Q: The target is a tail terminator from Leucobacter, possibly just one domain of it: MSEFDAVRSLLADQPMLSGRVKDTAVTDRGEVVRDNYVVLFGAGPDELDDARYGSIPRPESDAEFEFPGRAVGTDPEAVRLILHAVRQVVGRKPLVAGRRCDPVVVDFDSVKVDNSVSPPLYFSDFWVRFWSRRA

The starting minibinder has 94 residues: GLEIALDFMAALLDSDVFKNSNSATITDEDSTAEFDKDENGNATINIDAGRYLAMIDAIGDDEYKVFVYDEDSDTFSVYRLYKNDDGEWVLEPA

The predicted pose of the binder on its target:
Amino acid sequence: MSEFDAVRSLLADQPMLSGRVKDTAVTDRGEVVRDNYVVLFGAGPDELDDARYGSIPRPESDAEFEFPGRAVGTDPEAVRLILHAVRQVVGRKPLVAGRRCDPVVVDFDSVKVDNSVSPPLYFSDFWVRFWSRRA
Amino acid sequence: GLEIALDFMAALLDSDVFKNSNSATITDEDSTAEFDKDENGNATINIDAGRYLAMIDAIGDDEYKVFVYDEDSDTFSVYRLYKNDDGEWVLEPA
């Protein structure tokens, strides 16, 4: 289980978010799905391997992870409820085999409107950060 | 169920403890409610350890928007809570 998968699991362990954690913005045949959910954006290889400039293997190094996420809702209040559930993971440790992870910290942005769709959707960005350390 | 939880929320929002405190835990005979107000007067109410979680916005004098997550049905719902002309609190779907 990767650091990303561990964070996804922390979120999905919240009853409200079980079944609502996505890895991409939800579309149906090119149309935005109107629903209440969280997107957790996956780390690219570069985000997982800052210590690997060129040749140094990463598996045993300490690394800081930052996973962007987005709460999406049909109403501003729905987004705030989702963010309340996200906030409950603050201070929990991702469980990654062979690693010692620090408790996560989450930074939140304000609720914003997406006027590119009609009727509008609402969203708030957040960032889950933690260190994953050698066991 | 949800109807009982909504009645509890309405009674809580009208209570002195809610009006005079920023946070508290209240236990009724069969239910426990925890609330926490933010600096804007909006509130989160957690009933029965998250079985019902509500976000409460004051939208006028004696008027609130109540947005509820019901864990059992895995649904979100929205209500308007207001005091009618007879001085009675009314909770209705929005």

Where do they meet?

A: The binder's strands lie against a largely helical patch of the target. There, Pro15, Met16, Ala78 and Leu81 offer nonpolar surface, alongside His84 and the charged Arg20, Asp75, Glu77 and Arg80. All structures and binding changes here come from a computer model's assessment of predicted interfaces, not from measurement. Each round mutates the incumbent, the best binder so far.

Q: True or false: with arginine in place of Glu71, the binder no longer binds as well as the starting design.

A: True, it is predicted to bind less well. Glu71, in a binder loop, rests against the target's Pro15. The mutation reverses its charge, but the variant cannot be placed reliably, so the cause is unclear.

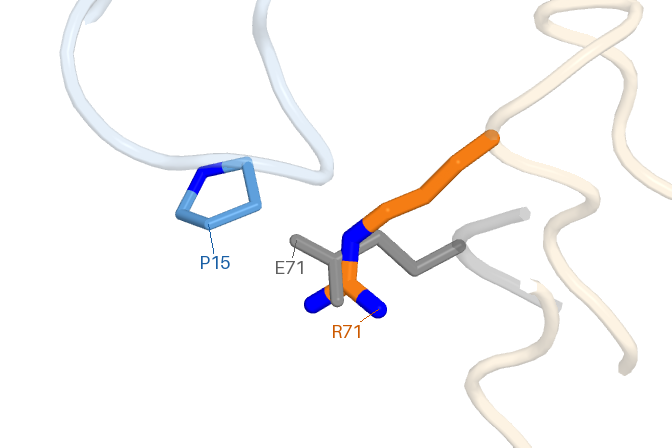
Arginine in place of Glu71 near the target's Pro15, with old side chains gray, new ones orange and target residues blue. Dashes in these pictures mark polar contacts in a single prediction; the text follows the consensus of the predictions, so the two can differ.

Q: What's phenylalanine in place of Met55 likely to do to binding?

A: Likely nothing. Met55, on the binder's fourth strand, touches the target's Arg80 and Leu81, and the ring also reaches Glu77. However, salt bridges from binder Asp57 to Arg80 and binder Lys65 to Asp75 disappear, perhaps cancelling the gain. Methionine stays.

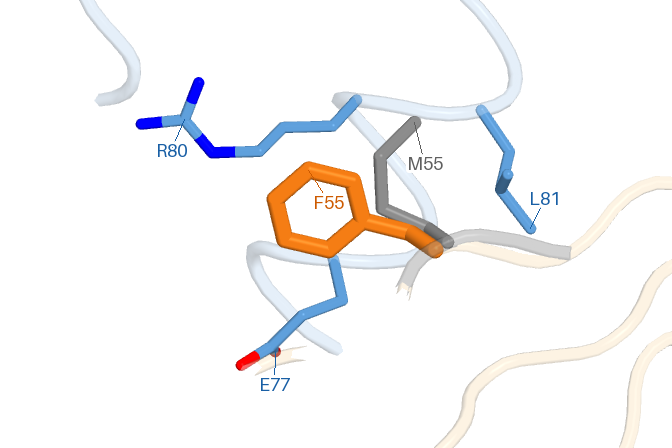
Phenylalanine in place of Met55, with the target's Glu77, Arg80 and Leu81.

Q: Is this binder improved by isoleucine in place of Asp57?

A: It appears not; predicted binding worsens. Asp57 sits near the target's like-charged Glu77 but forms a salt bridge with its Arg80. Isoleucine cannot pair that way, which may matter more than relieving the repulsion, though its own position is uncertain.

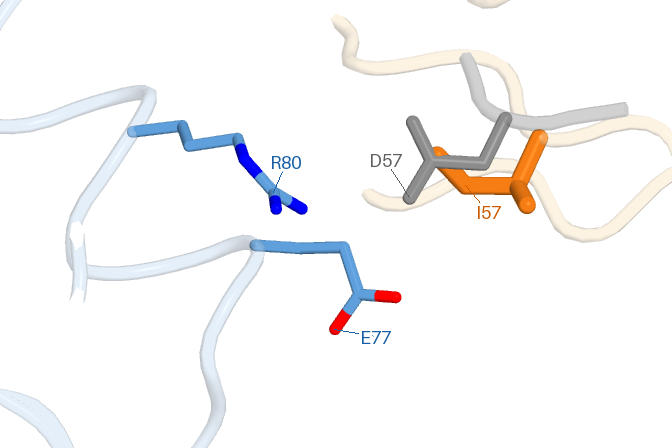
Isoleucine in place of Asp57, with the target's Glu77 and Arg80.

Q: True or false: isoleucine in place of Val68, with lysine in place of Tyr69, weakens binding.

A: True, by the prediction. On the binder's fifth strand, Val68 only grazes the target's Leu81, while Tyr69 lies against its Met16. A charge may suit that greasy neighbour poorly, but no dependable arrangement emerges, and either mutation could be responsible.

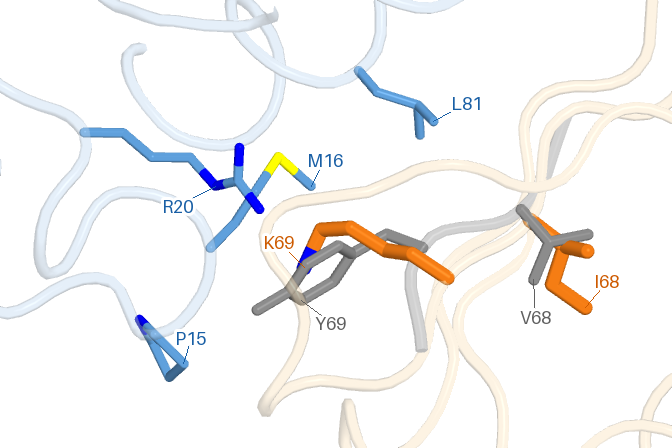
Isoleucine in place of Val68 and lysine in place of Tyr69, overlaid on the earlier pose with the target's Pro15, Met16, Arg20 and Leu81.

Q: What are lysine in place of Met55 and leucine in place of Phe67 likely to do?

A: Likely diminish binding. Both original residues touch the target's Leu81, and Phe67 also covers its Asp75, Glu77 and Ala78. Lysine could bring positive charge near the target's Arg80, but the variant's placement is doubtful and the two effects cannot be separated.

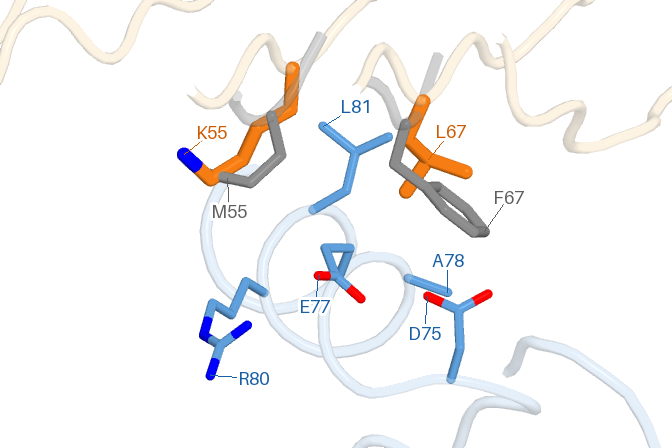
Lysine in place of Met55 and leucine in place of Phe67, with the target's Asp75, Glu77, Ala78, Arg80 and Leu81.

Q: Is the binder improved by isoleucine in place of Leu53 and serine in place of Phe76?

A: It appears not; modelled binding worsens. Leu53 meets the target's Leu81 and His84, while Phe76, on the sixth strand, spans its Met16, Arg20, Asn36 and Leu81. Serine could hardly fill that space, though the pair yields no trustworthy complex to confirm the cause.

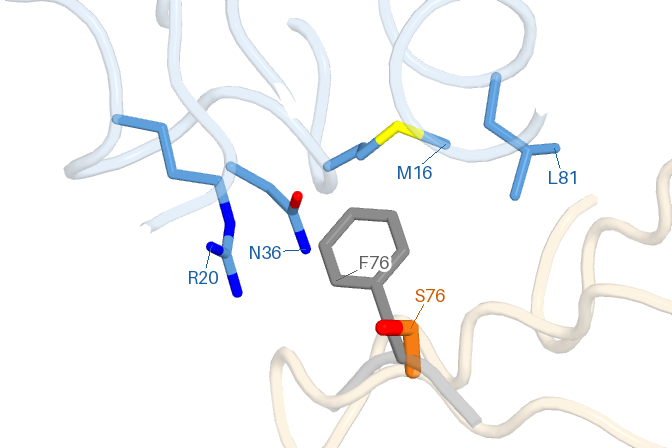
Serine in place of Phe76, overlaid on the earlier pose with the target's Met16, Arg20, Asn36 and Leu81.

Q: True or false: with proline in place of Leu53 and arginine in place of Lys65, the binder falls behind the incumbent.

A: True, weaker binding is expected. Lys65 forms salt bridges with the target's Asp75 and Glu77, and arginine keeps its charge. Proline lacks a backbone NH and may disturb the strand where Leu53 sat. That is only a suspicion, with two mutations and no settled pose.

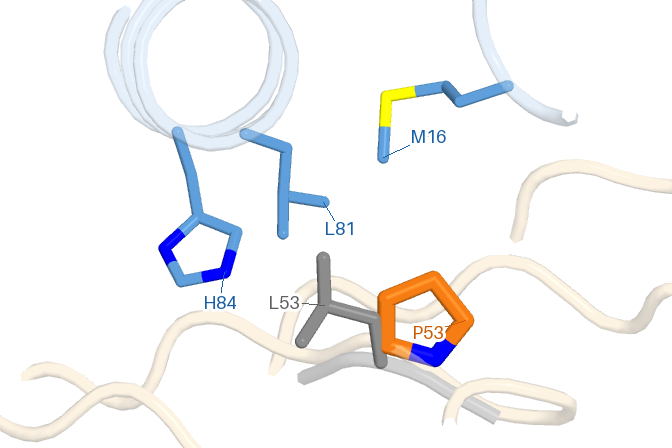
Proline in place of Leu53, overlaid on the earlier pose with the target's Met16, Leu81 and His84.

Q: What's valine in place of Tyr69 likely to do?

A: Likely nothing to binding strength. The binder sits differently, however: tyrosine touched the target's Met16, whereas valine meets its Leu81 and His84. The alternative fit seems about as good, and tyrosine stays.

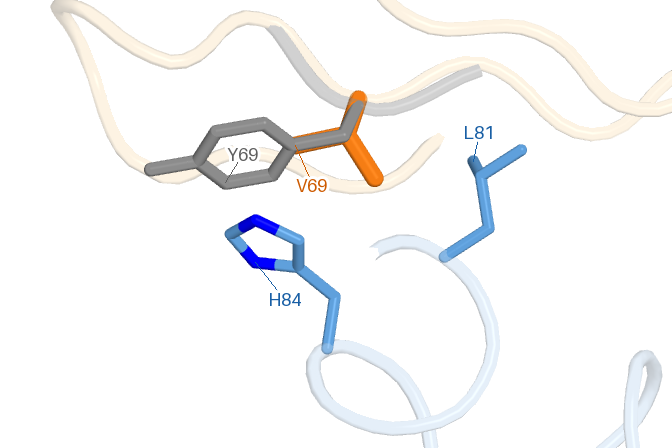
Valine in place of Tyr69, with the old binder overlaid on the new pose beside the target's Leu81 and His84.

Q: Is the binder improved by lysine in place of Phe67?

A: It appears not; computed binding worsens, and the docking becomes uncertain. The target's acidic Asp75 and Glu77 might seem inviting, but Phe67 also covers its Ala78 and Leu81, where a long charged chain may fit badly.

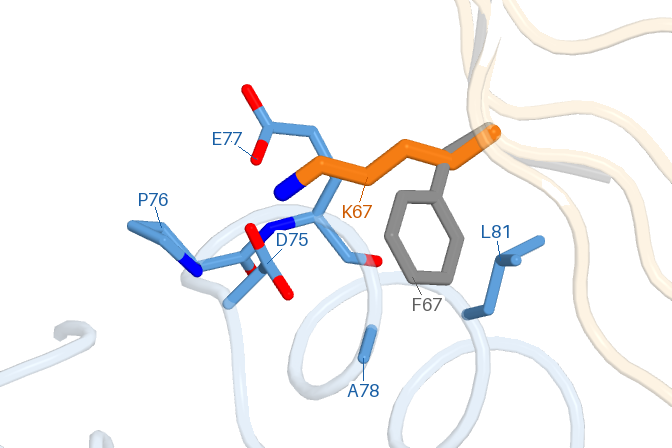
Lysine in place of Phe67, overlaid on the earlier pose with the target's Asp75, Pro76, Glu77, Ala78 and Leu81.

Q: True or false: with threonine in place of Phe67 and asparagine in place of Asp74, binding falls below the incumbent's.

A: False; it is predicted to bind better now, and this pair enters the incumbent. Thr67 keeps the ring's contacts with the target's Glu77, Ala78 and Leu81 and hydrogen-bonds to its Asp75, plausibly suiting a partly polar spot. Asn74 gives up a salt bridge to the target's Arg20, keeps the backbone hydrogen bond to it, and adds a bond to the backbone of target Ser18. Binder Phe76 now reaches the target's Ile82, while Asp57 loses its salt bridge. Neither mutation can be credited alone.

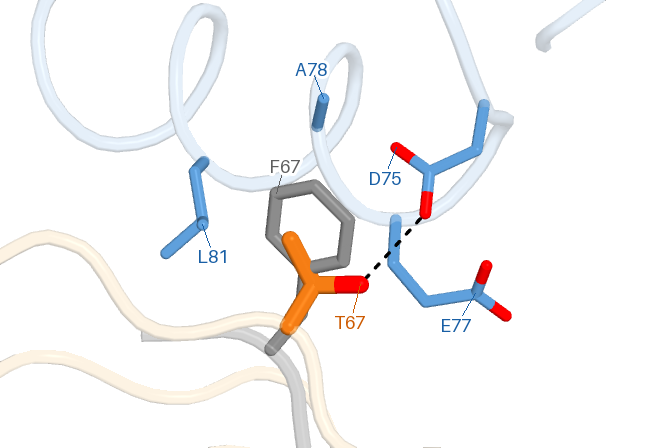
Threonine in place of Phe67, with the target's Asp75, Glu77, Ala78 and Leu81.

Q: What's phenylalanine in place of Met55 likely to do in this incumbent?

A: Likely diminish binding. Methionine now touches the target's Glu77, Arg80 and Leu81, so the ring adds no partner. Binder Thr67 loses target Leu81 and binder Phe76 loses target Ile82, suggesting that the bulk unsettles neighbouring contacts.

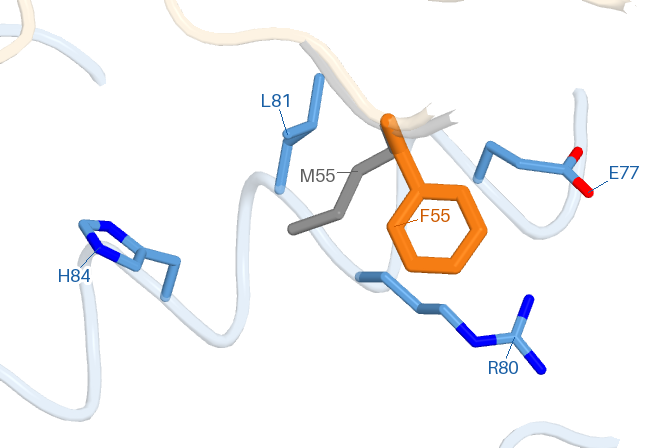
Phenylalanine in place of Met55, with the target's Glu77, Arg80, Leu81 and His84.

Q: Is the binder improved by leucine in place of Tyr69?

A: It appears not; predicted binding worsens sharply, with no reliable fit. In this incumbent, Tyr69 lies against the target's Met16 and hydrogen-bonds to the backbone of both Pro15 and Met16. Leucine has no hydroxyl to offer. Valine was tolerated earlier, but in a different pose and before the mutations at 67 and 74.

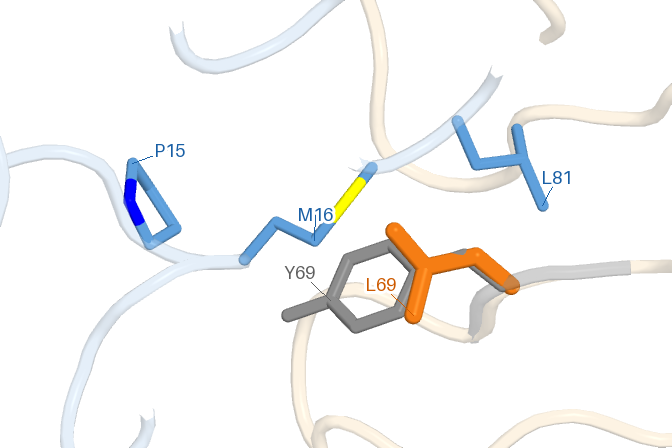
Leucine in place of Tyr69, overlaid on the earlier pose with the target's Pro15, Met16 and Leu81.

Q: True or false: with leucine in place of Asn42, the binder no longer matches the incumbent.

A: False; it is expected to bind better, and Leu42 is carried forward. Asn42, on the third strand, only brushes the target's Arg80. Leucine settles against its Leu81 and His84, probably a good match for a nonpolar side chain, although binder Leu53 and Thr67 lose touch with Leu81.

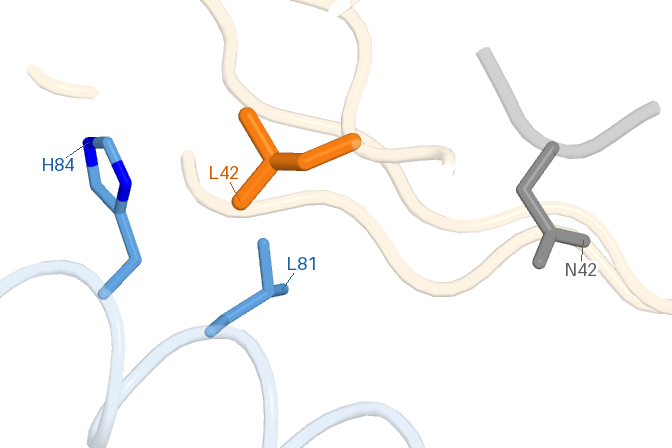
Leucine in place of Asn42, with the old binder overlaid on the new pose beside the target's Leu81 and His84.

Q: What's lysine in place of Tyr69 likely to do on its own?

A: Likely diminish binding greatly. The model finds no convincing placement. Lysine can donate hydrogen bonds, but presumably cannot reproduce the way tyrosine both covers the target's Met16 and reaches the nearby backbone.

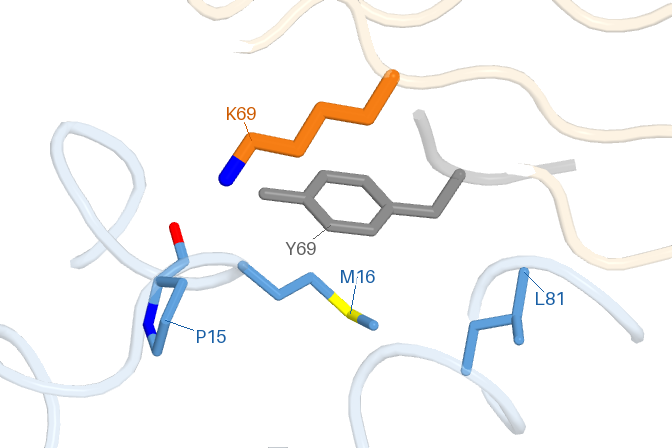
Lysine in place of Tyr69, overlaid on the earlier pose with the target's Pro15, Met16 and Leu81.

Q: Is the binder improved by threonine in place of Ala43?

A: It appears not; modelled binding worsens. Neither residue touches the target steadily, so the effect is probably indirect. Next door, binder Leu42 trades the target's Leu81 and His84 for Arg80, while binder Leu53 regains Leu81.

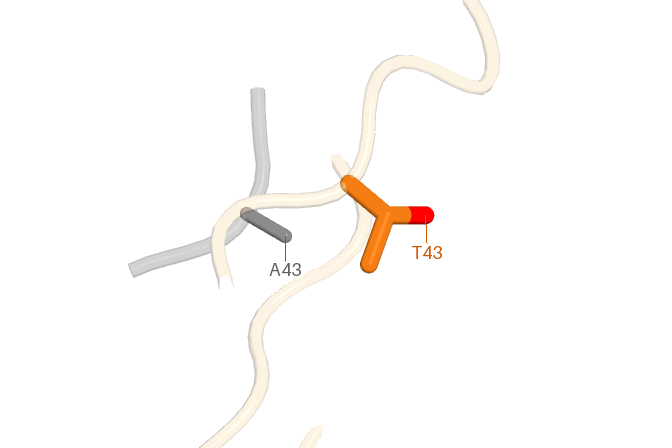
Threonine in place of Ala43, with the old binder overlaid on the new pose and no target residue close enough to draw.

Q: True or false: valine in place of Tyr52 weakens binding.

A: True, it is predicted to bind less well. This fourth-strand position has no lasting target contact with either residue. Yet binder Leu42 again slips from the target's Leu81 and His84 to Arg80, and binder Phe76 loses target Ile82. Tyrosine may help support the binding face.

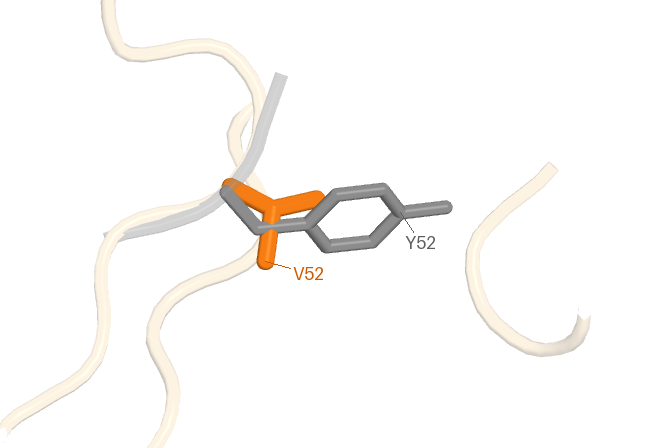
Valine in place of Tyr52, with no target residue close enough to draw.

Q: What's phenylalanine in place of Met55 likely to do with Leu42 present?

A: Likely enhance binding, and it joins the incumbent. Like methionine, the ring touches the target's Glu77, Arg80 and Leu81. Binder Val78 gains contact with target Asp75, while Lys65 sits less snugly against Asp75 and Leu42 leaves Leu81. These shifts hardly explain the gain, but Leu42 is the only sequence difference from the previous attempt, so the ring's value seems to depend on it.

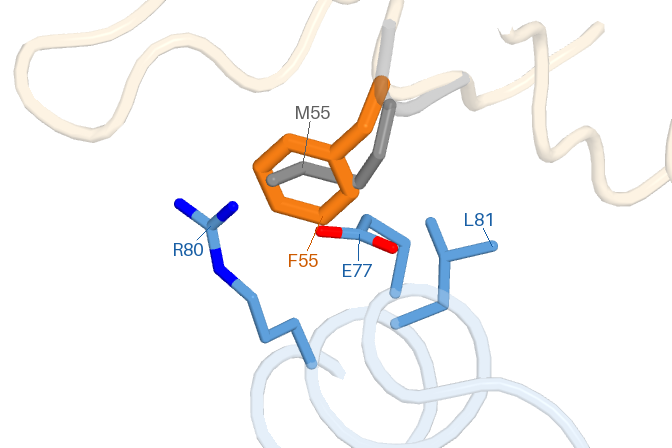
Phenylalanine in place of Met55, with the target's Glu77, Arg80 and Leu81.

Q: Is the binder improved by isoleucine in place of Phe55?

A: It appears not; predicted binding falls steeply. Isoleucine touches the same target residues, but binder Asn40 loses a backbone hydrogen bond to the target's Arg80, Leu42 leaves His84, and Val78 leaves Asp75. New target contacts from binder Leu42 and Leu53 seem not to compensate. The shorter, branched side chain may seat the binder differently.

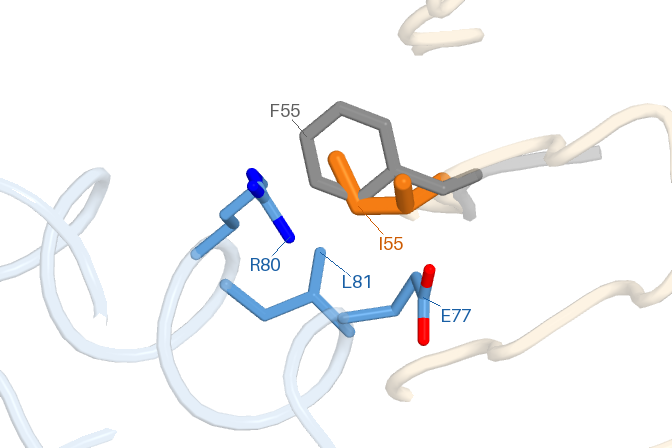
Isoleucine in place of Phe55, with the target's Glu77, Arg80 and Leu81.

Q: Which design is best overall?

A: The one carrying Leu42, Phe55, Thr67 and Asn74. It has a confidently modelled interface and is predicted to bind far better than the start: GLEIALDFMAALLDSDVFKNSNSATITDEDSTAEFDKDENGLATINIDAGRYLAFIDAIGDDEYKVTVYDEDSNTFSVYRLYKNDDGEWVLEPA

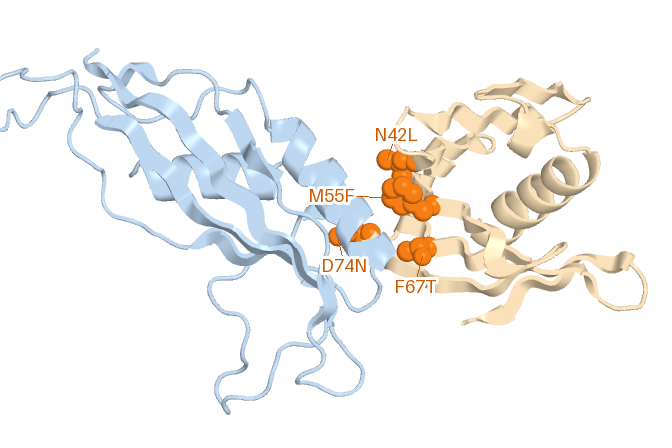
The final complex, with the target pale blue, the binder pale orange and side chains that differ from the start as orange spheres.

Q: What does this target want from a binder?

A: The predictions favor nonpolar coverage with well-placed polar groups around it. Binder Phe76 spans the target's Met16, Leu81 and Ile82. Phe55 covers Glu77, Arg80 and Leu81, paying off only once Leu42, which meets His84, is present. Tyr69 supplies a ring against Met16 and a hydrogen bond to Pro15's backbone.

On the polar side, they favor keeping binder Lys65 beside the target's Asp75 and Glu77. Small, hydrogen-bonding Thr67 near Asp75 and neutral Asn74 near Ser18 and Arg20 are supported as a pair.

They disfavor lysine at binder positions 67 and 69, leucine at 69, isoleucine at 55 or 57, and arginine at 71. Even Ala43 and Tyr52, with no steady target contact, seem best left alone.